User: A loop arginine stands out in the mostly helical site on my target, a MalT-like TPR region domain-containing protein from Merismopedia glauca.

Target: MNGQCYALLMLGFIHLWQDDYPRAISYFQDTLSQAKLYRYKHHMAISLAQLSYIYSGTDRIDLAQKLAKQALAVARKTDNAFFQLHH

Starting nanobody: QVQLVESGGGLVQAGGSLRLSCAASGSISGILVMGWYRQAPGKERELVAAISNRGYASYADSVKGRFTISRDNAKNTVYLQMNSLKPEDTAVYYCNFWIIPGDNSGKGPEDYWGKGTPVTVSS

Predicted complex (target, then binder):
């Protein structure tokens, strides 16, 4: 399952690099849901940040800001993950 | 506002079955993960099962092979089929939706919780 989450993340980046924002959003959302399901906090932080980046280029600035805040919050938990990875 | 409404709990004898349902009230999109948690008296709340928007499911080891989670995205509803129930399955069961709104609701991904439905399995 970790490899599938990583593949979904890479597909998100591929479509982002092709300026295919609808598909990039869909793959980052799929990555986010799978990362939440399996508690892959690193993938969760990355996918939230990429969704924030995409929305920051739209009229949905409020959503982009909240996604960035949540990405930061998850990333800070990942930075402290040594004590949490023992499960 | 999103409100989660659980149903299907109750009293059942060991070996029996129950089917829990949980539906979101109101208009809602962006439900990425739906799940069921349970809390027995004096114990911490624990994950029972969760299911992604693509239908991938994860289960606690204690319920694998006995419980099945499913979701109906058109109805914003999650189900838990509980078979071969044991007295140790006795708990309050809470549904949980993890939602990223698609509109200017002002919220990023957040957990929404039901109020819980009690399940009692007698021996």
């Amino acid at each position: 399952m970790n490899g599938q989450c990583y593949a979904l993340l890479m597909l998100g980046f591929i479509h982002l690099w092709q300026d295919d924002y609808p598909r990039a959003i869909s793959y980052f959302q799929d990555t986010l849901s799978q990362a939440k399901l399996y508690r892959y906090k690193h993938h969760m932080a990355i996918s939230l940040a990429q969704l924030s980046y995409i929305y920051s280029g739209t009229d949905r600035i409020d959503l982009a800001q909240k996604l960035a805040k949540q990405a930061l919050a998850v990333a800070r938990k990942t930075d402290n993950a040594f004590f949490q990875l023992h499960h | 506002q999103v409100q989660l409404v659980e149903s299907g709990g109750g009293l059942v004898q060991a070996g029996g079955s129950l089917r829990l349902s949980c539906a979101a009230s109101g208009s809602i999109s962006g439900i990425l993960v739906m799940g069921w948690y349970r809390q027995a008296p004096g114990k911490e709340r624990e994950l029972v099962a969760a299911i992604s928007n693509r239908g991938y499911a994860s289960y606690a080891d204690s319920v694998k092979g006995r419980f099945t989670i499913s979701r109906d995205n058109a109805k914003n509803t999650v189900y838990l089929q509980m078979n071969s129930l044991k007295p140790e399955d006795t708990a309050v069961y809470y549904c949980n939706f993890w939602i990223i709104p698609g509109d200017n609701s002002g919220k990023g991904p957040e957990d929404y919780w039901g109020k819980g439905t009690p399940v009692t399995v007698s021996s």

Reply: Every structure and binding change here is computed, not measured. Numbering is sequential along each chain. Replacements are always in the binder, and each variant is compared with the reference, the best design so far.

User: Are Val33Met in CDR1 and Ser52Tyr in CDR2 predicted to make this a weaker binder?

Reply: Yes, weaker, by prediction. Binder Val33 rests against target Ser33 and Lys36, while Ser52 grazes target Ser33 and Leu37. The variant has no reliable placement, perhaps because the larger side chains crowd this helix.

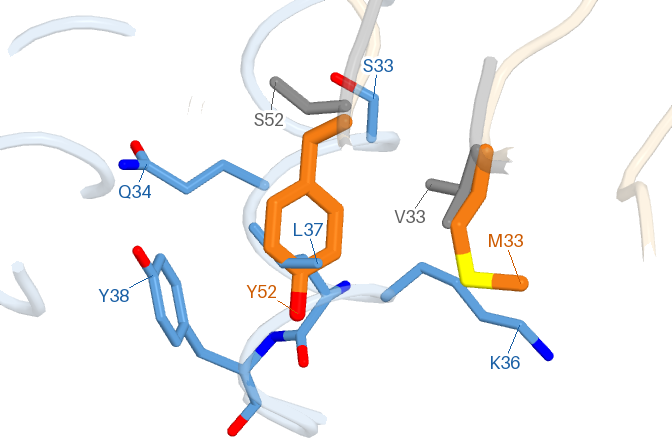
Val33Met and Ser52Tyr overlaid on the earlier pose near target Ser33, Lys36 and Leu37, with old side chains gray, new ones orange and target residues blue. These views use one predicted model apiece and draw its polar contacts as dashes; the discussion ignores those that don't recur across predictions.

User: What affinity change is expected from Trp98Leu, Gly108Ala and Pro109Ile in CDR3?

Reply: A predicted decrease. Binder Trp98 covers target Leu32 and Lys36, Pro109 meets target Leu67 and Gln70, and Gly108 is peripheral. Losing both rings may cost fit, but the new pose is too uncertain to tell.

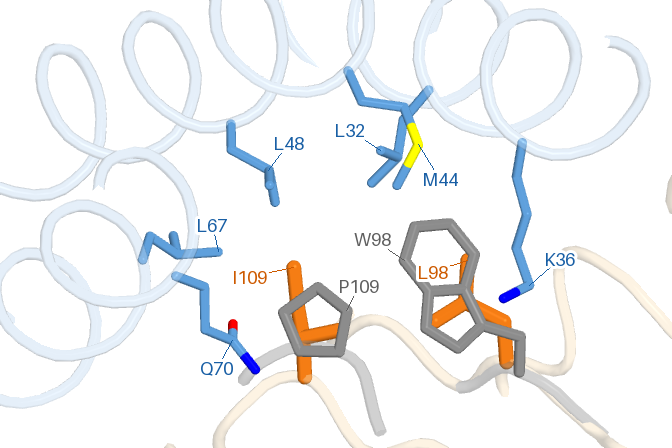
Trp98Leu and Pro109Ile with target Leu32, Lys36, Leu67 and Gln70.

User: Is the variant with Leu32Val and Gly102Trp predicted to bind more weakly or more strongly?

Reply: More weakly, the model predicts. Binder Leu32 touches the target's own Leu32, and Gly102 makes a backbone hydrogen bond to target Arg60. No dependable pose emerges; valine may fall short, or tryptophan may distort the loop.

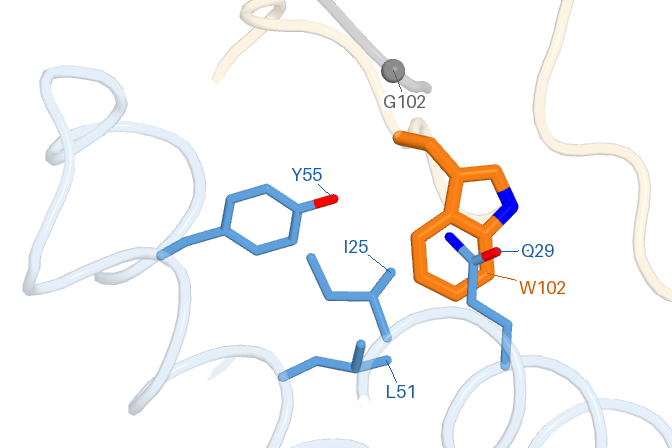
Gly102Trp overlaid on the earlier pose near target Ile25, Gln29, Leu51 and Tyr55.

User: Would Ser29Phe, Pro101Asn and Lys107Arg help or hurt?

Reply: They are predicted to help greatly, making this the reference. Their own contacts don't explain it: binder position 29 has no consistent partner, and 101 and 107 only skim the target, before and after. Elsewhere, binder Ser52 and Asn53 gain contact with target Ser33, while Tyr56 loses its hydrogen bond to target Gln4.

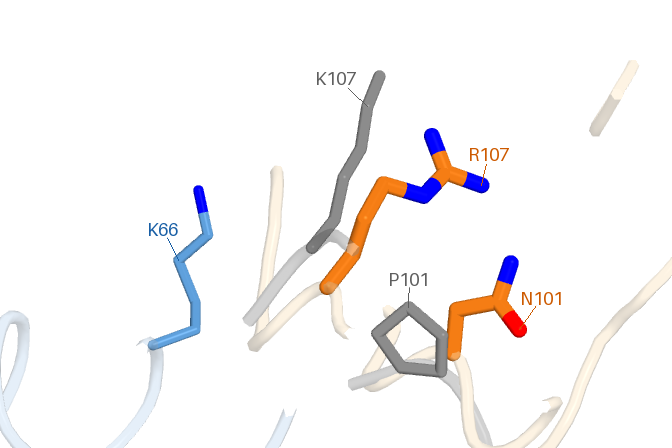
Pro101Asn and Lys107Arg with target Lys66.

User: Does Asn53Arg improve complementarity?

Reply: Yes, modelled binding improves, and the reference now includes it. Binder Asn53 hydrogen-bonds to target Asp30 and Ser33. Arginine keeps the backbone bond to Ser33, forms a salt bridge with Asp30, and hydrogen-bonds to target Gln29 and the Ser26 backbone. Its length and positive charge appear to suit this polar, acidic patch. Binder Phe29 also settles against target Tyr55.

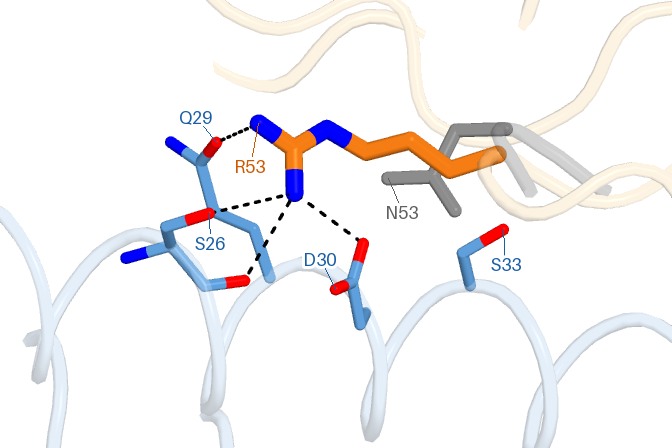
Asn53Arg with target Ser26, Gln29, Asp30 and Ser33.

User: If Leu32Gly and Gly108Pro were made, would predicted binding suffer?

Reply: Yes, severely, the prediction says. Binder Leu32 nestles among target Gln29, Leu32 and Ser33, and glycine removes that side chain. Proline could also strain CDR3, where Gly108 has little contact. The variant finds no convincing pose.

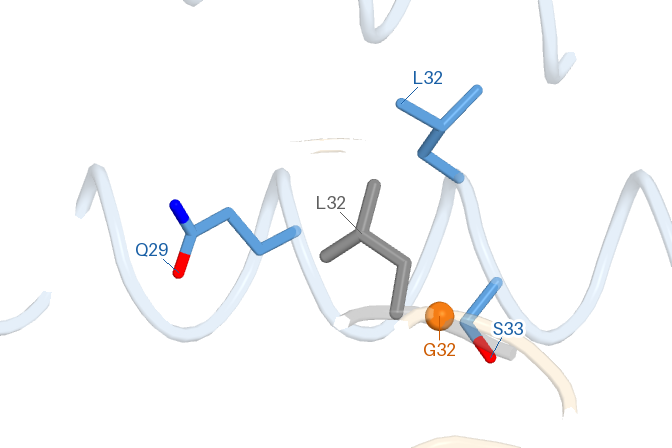
Leu32Gly with target Gln29, Leu32 and Ser33.

User: Is Trp98Glu with Pro109Phe expected to give a weaker binder?

Reply: Yes, it is computed to be weaker. Binder Glu98 gains a salt bridge with target Lys36 but gives up tryptophan's contact with target Leu32. Phe109 shifts toward target Leu32, Lys36 and Met44, losing proline's contact with Leu67 and backbone bond to Gln70. The new charge pair apparently cannot offset these losses.

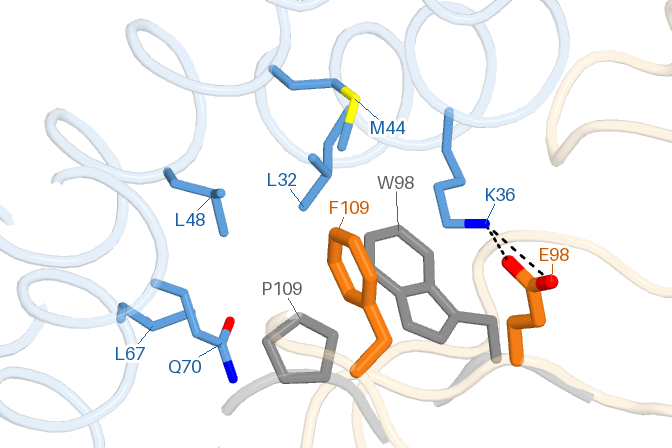
Trp98Glu and Pro109Phe with target Leu32, Lys36, Leu67 and Gln70.

User: How does predicted affinity change with Arg53Leu, Gly106Pro and Gly108Ser?

Reply: A large decrease is expected, with no trustworthy pose. Leucine cannot reproduce binder Arg53's salt bridge to target Asp30 or its side-chain hydrogen bonds. Both glycines sit lightly near target Lys66, though replacing them may also restrict the loop.

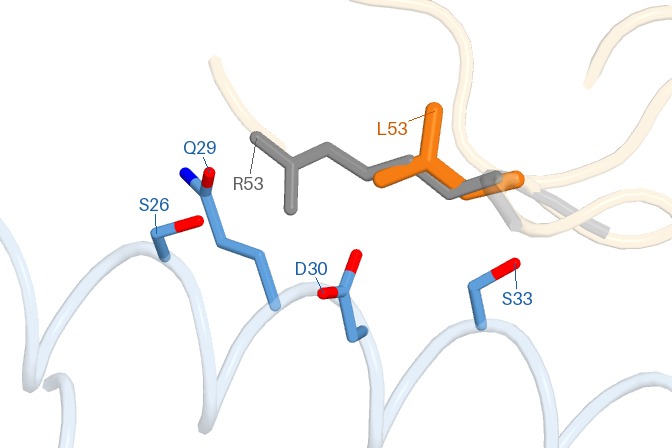
Arg53Leu with target Ser26, Gln29, Asp30 and Ser33.

User: Is Arg54Ile with Pro109Leu predicted to be weaker than the reference, or stronger?

Reply: Stronger, by prediction, so both are carried forward. Binder Ile54 gives up arginine's salt bridge to target Asp30 and lies against Asp30 and Gln34; with Arg53 present, a second positive charge may be unnecessary. Leu109 trades proline's packing for contact with target Leu32, keeping the backbone bond to Gln70. Binder Phe29 and Ser52 gain hydrogen bonds to target Gln29 and Gln34, respectively.

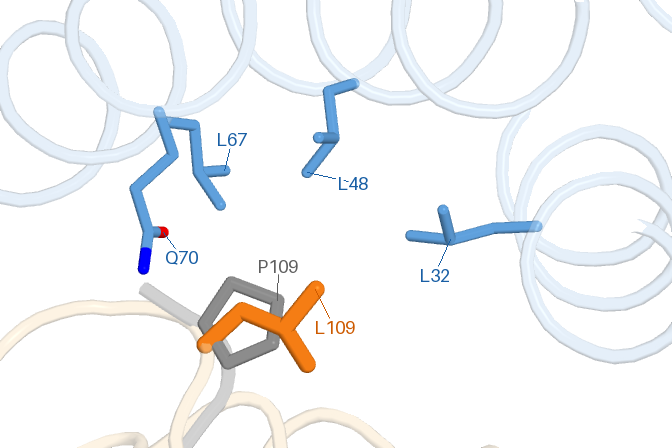
Pro109Leu with target Leu32, Leu48, Leu67 and Gln70.

User: Do Val33Tyr and Leu109Asn help the interaction or hurt it?

Reply: They hurt badly in the model. Binder Tyr33 leaves target Ser33 for Leu37, still touching Lys36. Asn109 abandons target Leu32 and hydrogen-bonds to Lys66 and Gln70. Binder Phe29 loses its hold on target Gln29, Tyr55 and Arg60, suggesting that the whole binder shifts.

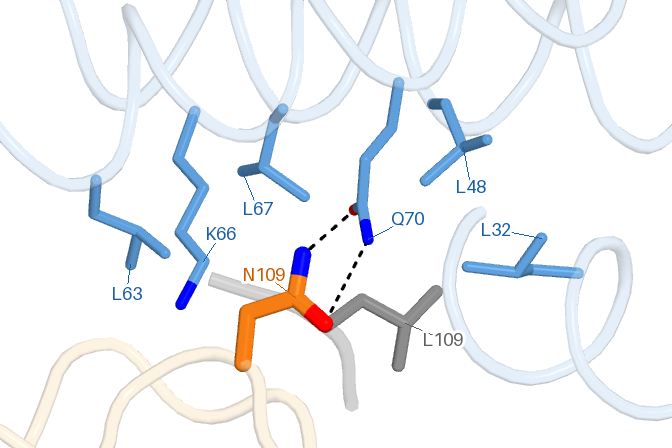
Leu109Asn with target Leu32, Lys66 and Gln70.

User: Is complementarity better with Tyr56Leu and Arg107Lys?

Reply: No, predicted binding is about unchanged, and the reference stays. Binder Leu56 loses tyrosine's contacts with target Met1 and Gln4, including a hydrogen bond, but keeps Gln34 and adds Tyr38, perhaps an even trade. Position 107 remains positive and marginal, near target Lys66.

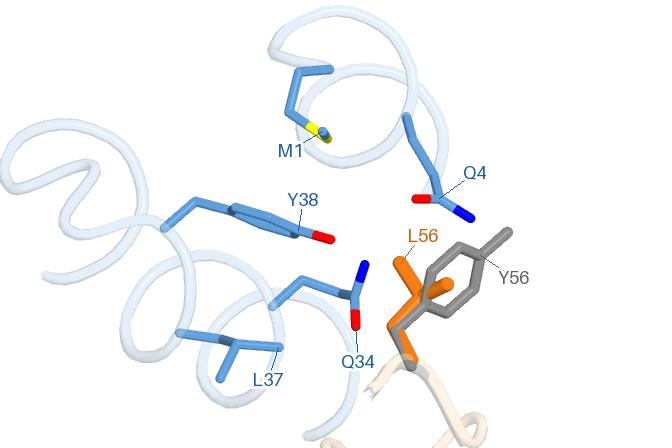
Tyr56Leu with target Met1, Gln4, Gln34 and Tyr38.

User: Would modelled binding suffer with Val33Ile and Gly102Asp?

Reply: No, it is expected to hold steady, leaving the reference in place. Binder Ile33 keeps valine's contacts and adds target Leu37. Asp102 swaps glycine's backbone bond to target Arg60 for a salt bridge. Binder Phe29 and Trp98 lose some contacts, possibly cancelling any gain.

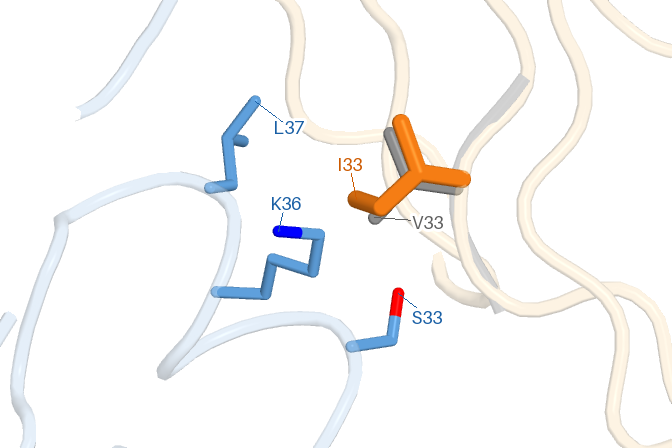
Val33Ile with target Ser33, Lys36 and Leu37.

User: Is Leu32Ile with Asn104Asp predicted to make the binder weaker?

Reply: Not weaker; predicted stronger, in fact, and this becomes the reference. Binder Ile32 keeps leucine's contacts with target Gln29, Leu32 and Ser33. Asp104, like asparagine, just brushes target Asp62, but now also Arg60. Charge attraction to that arginine or a subtly better fit at 32 might contribute, though the contacts show no clear cause.

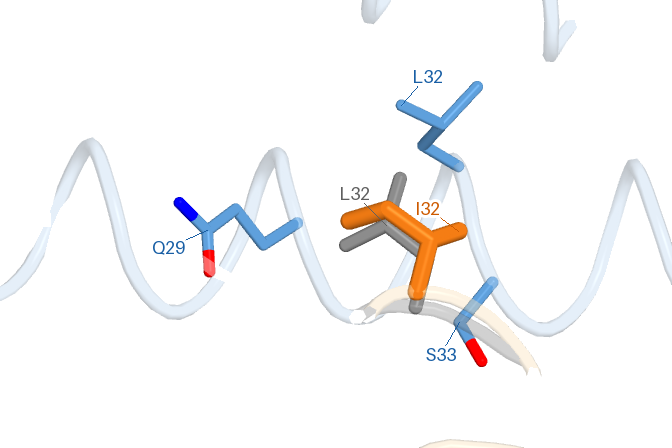
Leu32Ile with target Gln29, Leu32 and Ser33.

User: What is the expected affinity change for Tyr56Ile with Ala57Leu?

Reply: A computed decrease. Binder Ile56 touches target Leu37 and Tyr38 but loses tyrosine's reach to Met1, Gln4 and Gln34. Leu57 lacks even alanine's faint contact with Leu37. Binder Ser52 and Ile54 also release target Gln34. Since the Leu56 variant keeps Gln34 and holds level, that glutamine may matter more than the tyrosine ring.

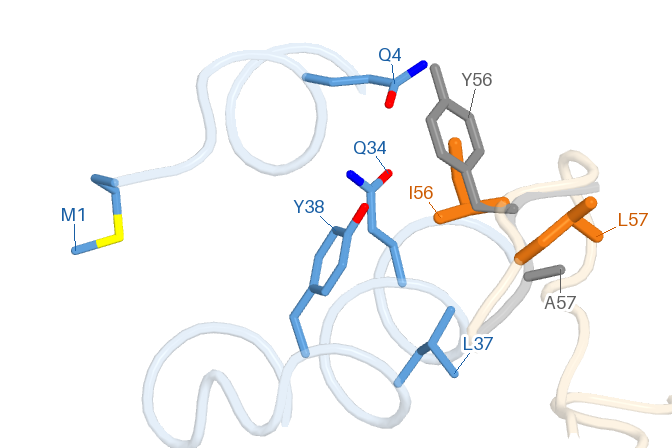
Tyr56Ile and Ala57Leu with target Gln4, Gln34, Leu37 and Tyr38.

User: With Phe29Leu and Gly108Trp, would predicted binding be weaker or stronger?

Reply: It is expected to be weaker. Binder Phe29 lies against target Tyr55, Arg60 and Leu63, with a backbone bond to Gln29; the smaller leucine only grazes them. Trp108 gains packing against target Lys66, but neighbouring Leu109 loses target Leu32 and Gln70, as though the bulk displaces the loop.

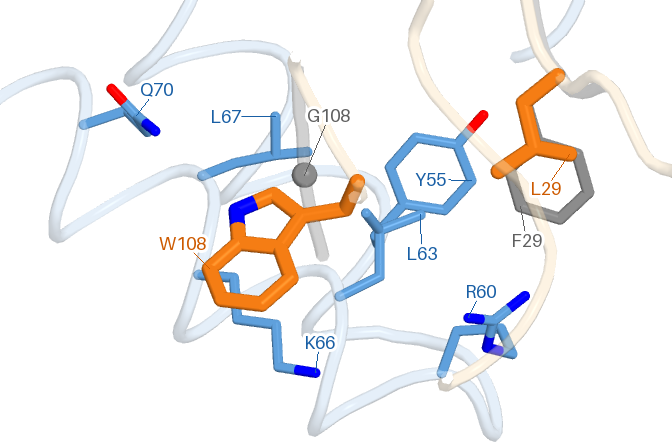
Phe29Leu and Gly108Trp with target Tyr55, Arg60, Leu63 and Lys66.

User: Would Phe29Val and Ile32Trp help or hurt?

Reply: Hurt, and heavily, by prediction. Valine is probably too short to span target Tyr55, Arg60 and Leu63, while tryptophan may overfill binder Ile32's place beside target Gln29, Leu32 and Ser33. Without a credible pose, both explanations are tentative.

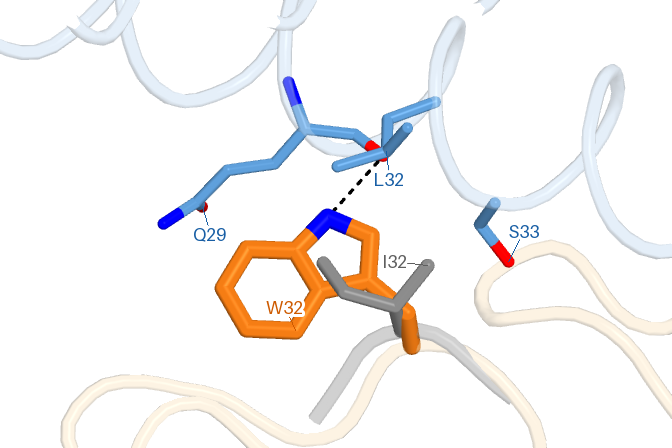
Ile32Trp with target Gln29, Leu32 and Ser33.

User: Which design comes out best?

Reply: The one carrying Ser29Phe, Leu32Ile, Asn53Arg, Arg54Ile, Pro101Asn, Asn104Asp, Lys107Arg and Pro109Leu. It is predicted to bind far better than the start, with a confidently modelled interface.

Final design: QVQLVESGGGLVQAGGSLRLSCAASGSIFGIIVMGWYRQAPGKERELVAAISRIGYASYADSVKGRFTISRDNAKNTVYLQMNSLKPEDTAVYYCNFWIINGDDSGRGLEDYWGKGTPVTVSS

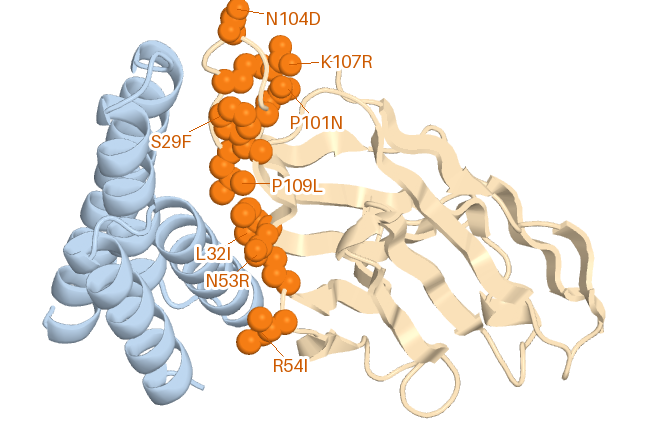
The whole final complex, with the target pale blue, the binder pale orange and side chains that differ from the start as orange spheres.

User: What does this target want from a binder?

Reply: The predictions favor arginine at binder position 53, facing target Gln29 and Asp30. That is the only replacement tested alone, so the other preferences are inferences from combinations.

Around it, they favor nonpolar side chains of suitable size: phenylalanine at binder 29 against target Tyr55, Arg60 and Leu63; isoleucine or leucine at 32 and valine or isoleucine at 33 along the target's Ser33 helix; tryptophan at 98 on target Lys36; and leucine at 109 against target Leu32 and Leu48. Binder Ser52, Ile54 and Tyr56 surround target Gln34, with leucine apparently tolerated at 56, while the backbones of binder 102 and 103 hold target Arg60.

They disfavor variants that shrink binder 29, make 32 much smaller or larger, put a long or aromatic side chain at 33, remove the charge at 53, or replace Trp98 or Gly108. An added salt bridge is no guarantee of better predicted binding, especially when existing packing is lost.